Designing a nanobody against a bacterial DUF985 protein

A phenylalanine on a helix of the target, a bacterial DUF985 domain-containing protein, sits among four hydrophobic side chains of our starting nanobody. Around it lie more aromatic rings, charged loop residues and the target's N-terminus.

Target sequence: MGTTAEVFRSAHRVQVLDRNVERAALTAIYFLLTEREFSRWHRVDSDEIWHYHEGDAIELLLFDDQGLRRMSLGPVERATRSTIVVPAGTWQAARSTGAYTLVGCAVGPGFEFADFSLAVDRPDIATRIADAGPDPARFI

Starting nanobody: EVQLVESGGGLVQPGRSLTLSCAASGFDIRFFILGWYRQAPGKQRELVAAIYFEETNYADSVKGRFTISRDNAKNSIYLQMNSLRPEDTALYYCAALDGGLARPYWGQGTQVTVSS

Structure prediction before any mutation:
């Protein structure tokens, strides 16, 4: 009963030179986001690609040293992007704009929990996000 | 309803062992990042150990002494604590994180006290 299912974890291992760690080359999940839930502010130390698959568009919020940005991931025919990259180290949050959205999320180098951070555990970042406004603060 | 219930805390002498258990209900632990955290008086809550699929991560202060594990059939998470020290004294919390929602669920905590 979780919102994700891991569909791929590469058996190939790579050395991540700038962090001096070993990781799977690539991991991928399906992620189902419904109207009742949202993805709270979090950060991954590897690049993450969001692929739209089905449902209503997702509003994807990004936060870094340049501040808050908003993007829409959705069907190509509605002038939305169907693929968005969240660069390593960028804070991200998301919500579906309708009943549900199904996406694929791939992380390279592959995901490990050591690479994952929550804004709620980082008072400095949580304060900066809350200062950007009440709307982005809702995702903390 | 998602619930996490810790047990197994208590008063133990330094150098002894203790096993904490966490019974999860309302969700399948296989799809979550699972962890143990602790909070000593006057300090911030800190990660002790985490497990996700076959990957484990430990705080430096507990490496080699503590082992996180899970039993998917019992929907339960464990922390084996060996060679306990007075500085391990804390309230220990079980946590489950839905990685997509970036949403942690917390237990109520179980007290571990290491004292002569």
């Amino acid at each position: 009963m979780g919102t994700t299912a891991e569909v791929f974890r590469s058996a190939h291992r790579v050395q991540v030179l700038d962090r001096n760690v070993e990781r799977a080359a690539l991991t991928a999940i399906y992620f189902l986001l419904t109207e009742r839930e949202f993805s709270r502010w979090h950060r991954v130390d590897s690049d993450e690609i969001w692929h739209y698959h089905e449902g209503d568009a997702i509003e994807l919020l990004l936060f870094d040293d340049q501040g808050l940005r908003r993007m829409s991931l959705g069907p190509v025919e509605r002038a939305t992007r169907s693929t968005i990259v969240v660069p390593a180290g960028t804070w991200q949050a998301a919500r579906s704009t309708g009943a549900y959205t199904l996406v694929g999320c791939a992380v390279g180098p592959g995901f490990e929990f050591a690479d994952f951070s929550l804004a709620v555990d980082r008072p400095d970042i949580a304060t900066r996000i809350a200062d950007a406004g009440p709307d982005p603060a809702r995702f903390i | 309803e998602v619930q996490l219930v810790e047990s197994g805390g208590g008063l133990v002498q330094p150098g002894r062992s203790l096993t904490l258990s966490c019974a999860a209900s309302g969700f399948d632990i296989r799809f979550f990042i699972l962890g143990w955290y602790r909070q000593a008086p006057g300090k911030q809550r800190e990660l002790v150990a985490a497990i996700y699929f076959e990957e484990t991560n430990y705080a430096d202060s507990v490496k080699g002494r503590f082992t996180i594990s899970r039993d998917n059939a019992k929907n339960s998470i464990y922390l084996q604590m060996n060679s306990l020290r007075p500085e391990d004294t804390a309230l220990y919390y079980c946590a489950a994180l839905d990685g997509g929602l970036a949403r942690p669920y917390w237990g109520q905590g179980t007290q571990v006290t290491v004292s002569s």

Every structure and binding effect here is computed rather than measured. Each step edits the parent, meaning the best design so far, and is compared with it. Numbering runs sequentially along each chain, not by an antibody scheme.

Step 1. I33M changes a CDR1 residue resting on target F111 and F113, and L101V shortens a CDR3 residue touching target T3, F31 and E37. Would this variant improve on the parent? Prediction: no, a large setback. The binder shifts, and neither new residue holds a steady contact, even the backbone bond from position 101 to target R40. Shape probably matters as well as hydrophobicity, though either edit could be responsible.

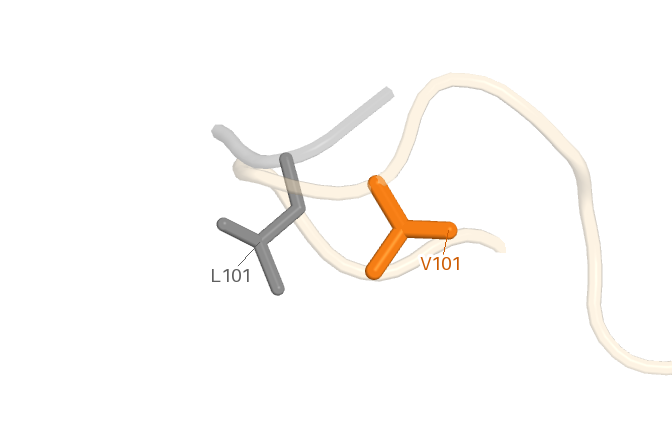
L101V with the old binder overlaid on the new pose, old side chain gray and new orange; target residues, blue in close-ups, are too distant to appear here. Each close-up shows one of several predicted models, with close polar atoms joined by dashes; some don't hold up in repeat predictions, and the text doesn't count them.

Step 2. Binder F31 only grazes target M1, G2 and T4, while binder E55 lies against the like-charged target E112. Is the F31Y, E55Q variant expected to bind more tightly? Prediction: no, far less tightly. It has no reliable placement on the target. Removing a repulsion sounds helpful, and the parent's contacts don't explain the loss.

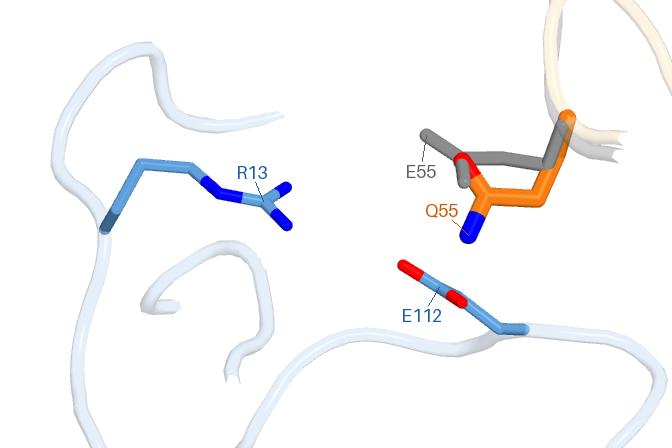
E55Q overlaid on the parent's pose, with target R13 and E112.

Step 3. I33F and A50V enlarge two binder residues that meet target F113, with I33 also touching F111. True or false: they cost predicted binding. Prediction: true, a great deal is lost. No convincing complex forms, perhaps because the space around F113 cannot take the combined bulk.

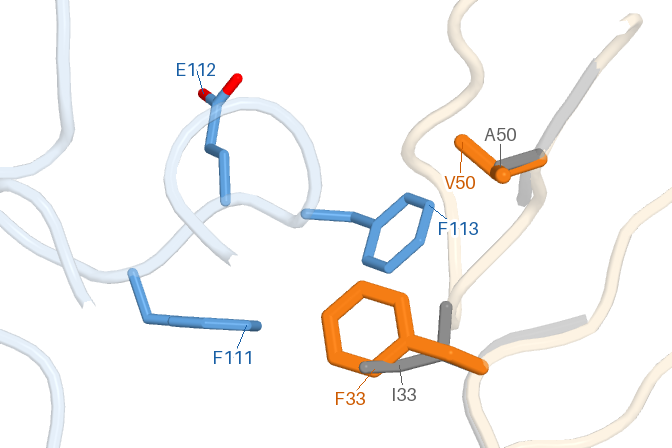
I33F and A50V overlaid on the parent's pose, with target F111, E112 and F113.

Step 4. G100A adds a methyl group to a CDR3 glycine whose backbone hydrogen bonds to target S39. Would it make a better design? Prediction: no, a setback. Alanine keeps that bond and touches target T4 and F31, but binder F32 and D98 lose their packing on target G2 and T3. The methyl may nudge the target's N-terminus out of place.

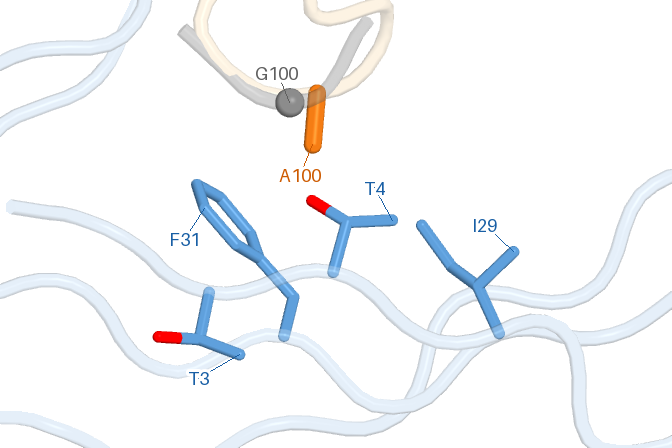
G100A among target T3, T4, I29 and F31.

Step 5. G100A, at the glycine bonded to target S39, now comes with R30E, which reverses the charge of a binder residue with no lasting target contact. Is modelled binding tighter than the parent's? Prediction: no, about as tight, and the parent stays. A100 makes the same trade as before, while binder F31 gains target T4 and E6, and binder Y52 hydrogen bonds to E6. R30E seems to offset the alanine's cost indirectly, since E30 has no steady contact either.

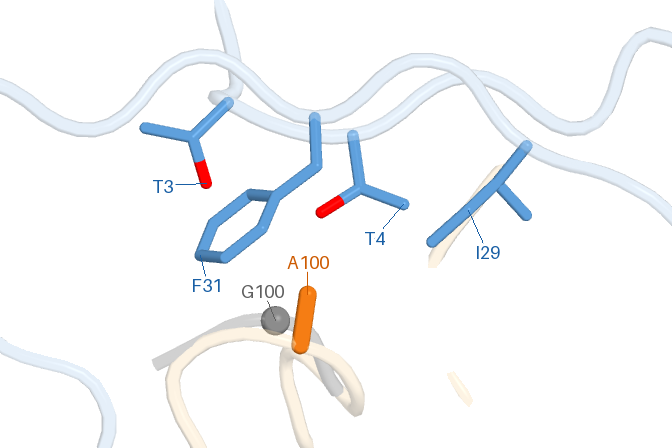
G100A in the double variant, with target T3, T4, I29 and F31.

Step 6. Y52T removes a CDR2 ring that leans on target F111. True or false: computed binding suffers. Prediction: true, binding is lost. Yet threonine touches target F111 and E112 and adds hydrogen bonds involving R9 and F113, and further contacts appear elsewhere. Those gains don't explain the result, though the ring may simply fit F111 better.

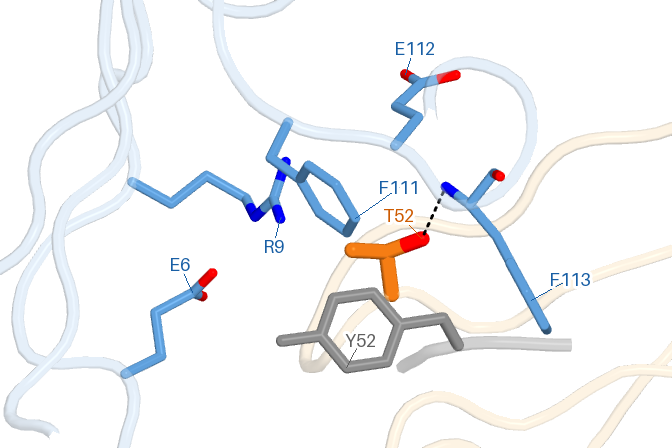
Y52T with target E6, R9, F111, E112 and F113.

Step 7. G100L puts a bulky side chain on the binder glycine that bonds to target S39. Would trading the parent for it help? Prediction: no, a major setback. Leucine keeps the bond and reaches target I29, F31 and C105, but the same packing on G2 and T3 disappears as with alanine. The larger side chain does more harm, which suggests crowding.

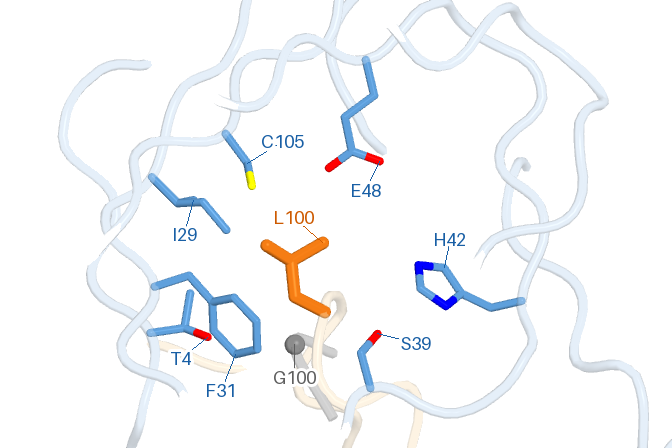
G100L with nearby target residues, including I29, F31, S39 and C105.

Step 8. Binder L101 nestles against target T3, F31 and E37, and binder R103 forms a salt bridge with E37 while lying along target R40. Are L101K and R103Y expected to tighten binding? Prediction: no, they weaken it sharply. The variant finds no dependable pose. Burying a lysine and giving up the salt bridge are both plausible causes, which this pair cannot separate.

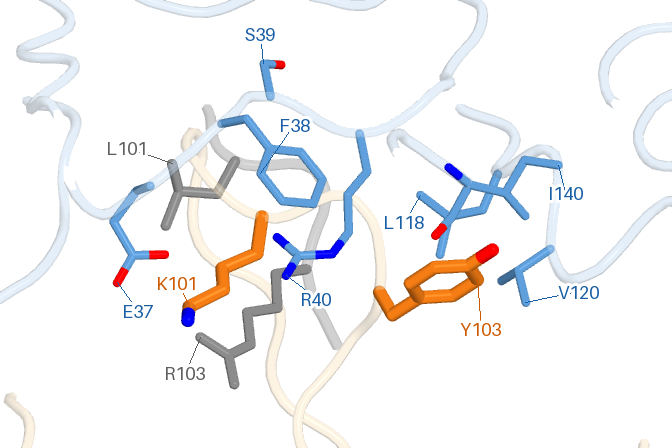
L101K and R103Y overlaid on the parent's pose, with target residues including E37, R40 and L118.

Step 9. G99V gives a side chain to a CDR3 glycine that just brushes target F116. True or false: it costs modelled binding. Prediction: false, it gains binding, and this variant becomes the parent. Valine meets target F111, while binder D98 and G100 gain hydrogen bonds to target T4 and D98 stops packing on T3. The valine probably fills hydrophobic space beside the aromatic rings, room that neighboring position 100 seems to lack.

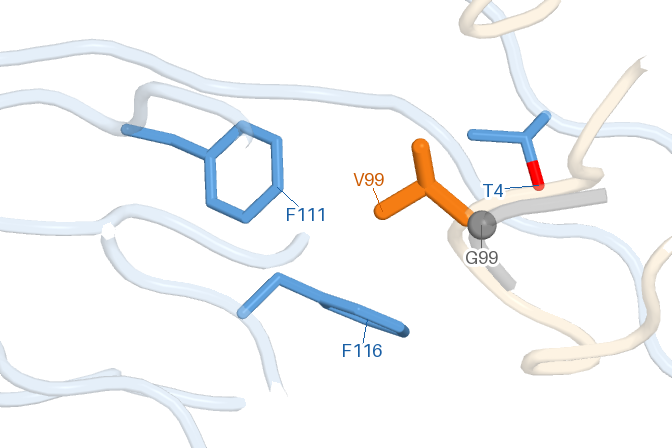
G99V with target T4, F111 and F116.

Step 10. D98Q lengthens and neutralizes the binder aspartate that now hydrogen bonds to target T4. Would it improve on the new parent? Prediction: no, a severe setback. No trustworthy pose emerges. Aspartate's short reach, its charge or both may be needed to hold CDR3 against the target's N-terminal threonines.

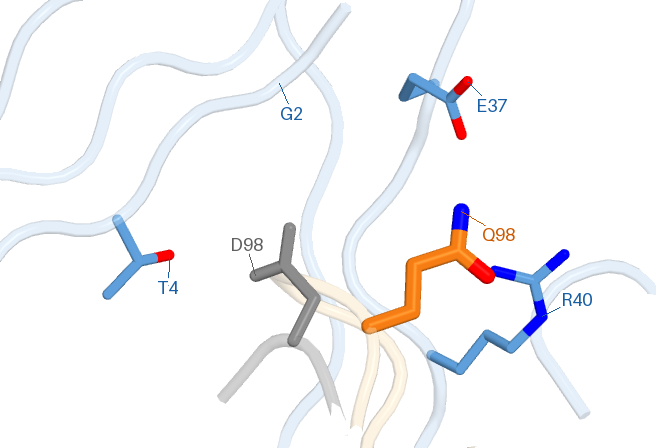
D98Q overlaid on the parent's pose, with target G2, T4, E37 and R40.

Step 11. E55A trims the binder glutamate that sits against target E112. Is computed binding any tighter? Prediction: no, about the same, so the edit is not kept. Alanine still touches E112, without the like charge, which suggests that this repulsion costs the parent little.

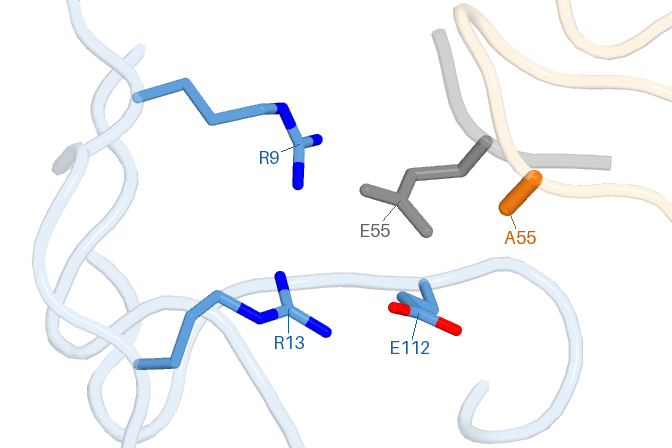
E55A with target R9, R13 and E112.

Step 12. F53S replaces a CDR2 ring that lies against target E6. True or false: the binder gives up predicted affinity. Prediction: false, it gains, and F53S joins G99V in the parent. Serine hydrogen bonds to target E6 and R9, and a small hydroxyl likely suits this charged spot better than a phenyl ring does. Meanwhile binder V99 adds contacts with target T4 and F116, D98 settles back on T3, and the hydrogen bonds to T4 go.

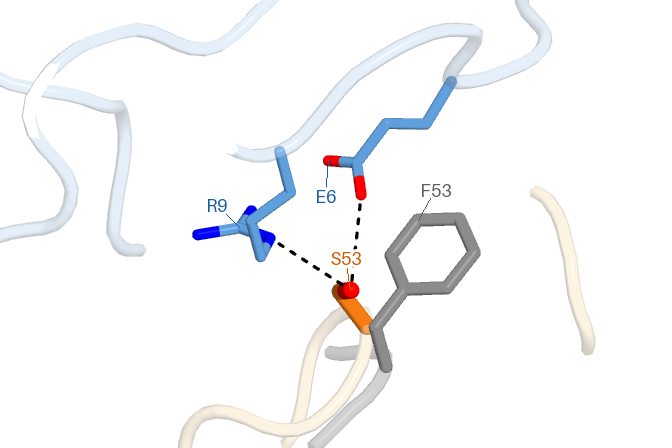
F53S with target E6 and R9.

Step 13. L101M puts a flexible, unbranched chain in place of the binder leucine touching target T3, F31 and E37. Would the swap be an improvement? Prediction: no, a setback. Methionine keeps F31, E37 and the backbone bond to target R40 but misses T3. Binder D98 shifts its hydrogen bonding from T3 to T4, and binder F32 leaves G2. Leucine's branched tip may help seat the target's N-terminus.

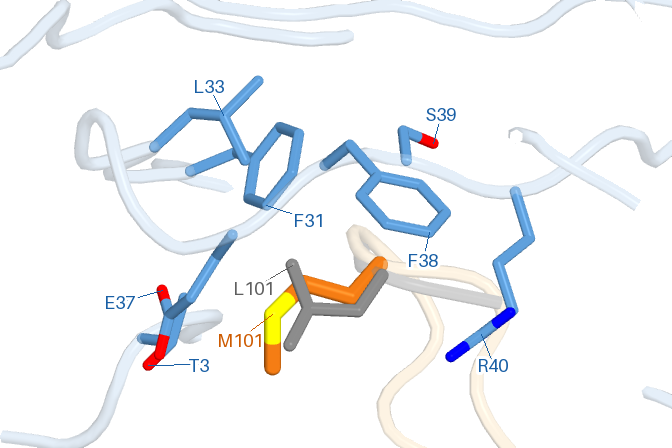
L101M with target residues including T3, F31, E37 and R40.

Step 14. L101E places an acid where that leucine meets target T3, F31 and E37. Is this variant expected to hold on more tightly? Prediction: no, far less tightly. It cannot be placed with confidence. A carboxylate here would probably be partly buried beside F31 and repelled by E37.

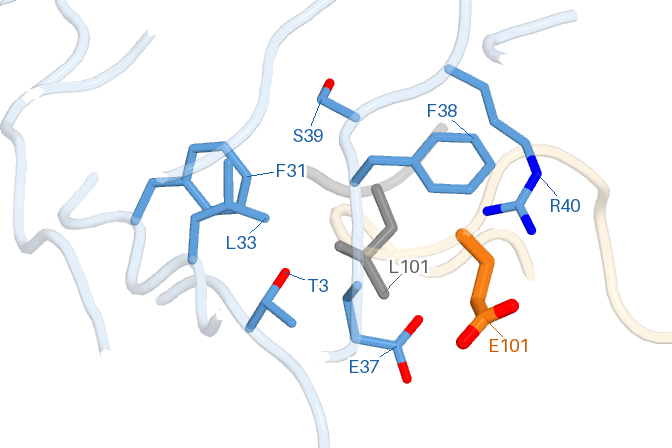
L101E overlaid on the parent's pose, with target residues including T3, F31 and E37.

Step 15. In this parent, binder E55 touches target E112 and also forms salt bridges with target R9 and R13, while binder T56 has no stable contact. True or false: E55A with T56I costs modelled binding. Prediction: false, binding improves, and both edits are kept. A55 still touches E112 and I56 makes no steady contact, so the contacts don't explain the gain. Step 11 hints that T56I contributes, but that parent was different and T56I is never tried alone.

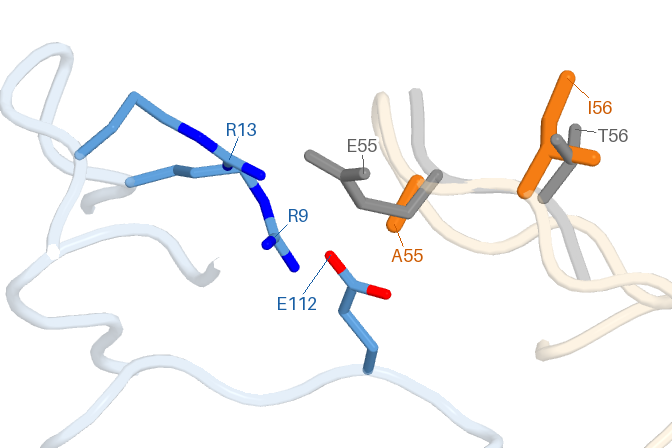
E55A and T56I with target R9, R13 and E112.

The best design overall carries F53S, E55A, T56I and G99V. It is predicted to be far better than the start, with a confidently modelled interface.

Final sequence: EVQLVESGGGLVQPGRSLTLSCAASGFDIRFFILGWYRQAPGKQRELVAAIYSEAINYADSVKGRFTISRDNAKNSIYLQMNSLRPEDTALYYCAALDVGLARPYWGQGTQVTVSS

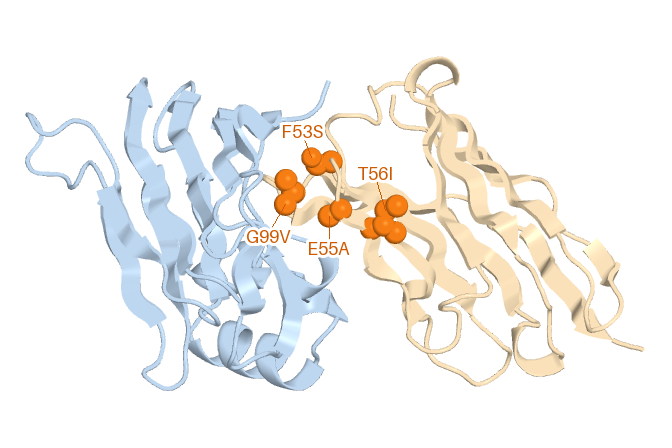
The final complex, with the target pale blue, the binder pale orange and side chains that differ from the start as orange spheres.

So what does this target want? The predictions favor closely fitted hydrophobic side chains over its F111, F113 and F116, supplied by binder I33, L47, A50, Y52, L97 and V99. Tyrosine does better than threonine at 52, and valine better than glycine at 99. Beside target E6 and R9, they favor a small hydrogen-bonding residue at binder position 53, while position 55 can do without its charge.

In CDR3, they favor aspartate at 98 for the target's N-terminal threonines, glycine at 100 beside target S39, and leucine at 101 against target T3, F31 and E37. The best design also retains the salt bridge from binder R103 to target E37. The changes to avoid are bulk at 100, glutamine at 98, replacing L101, especially with a charge, and enlarging 33 and 50 together. Extra contacts alone are a poor guide, since several variants add them and still lose predicted binding.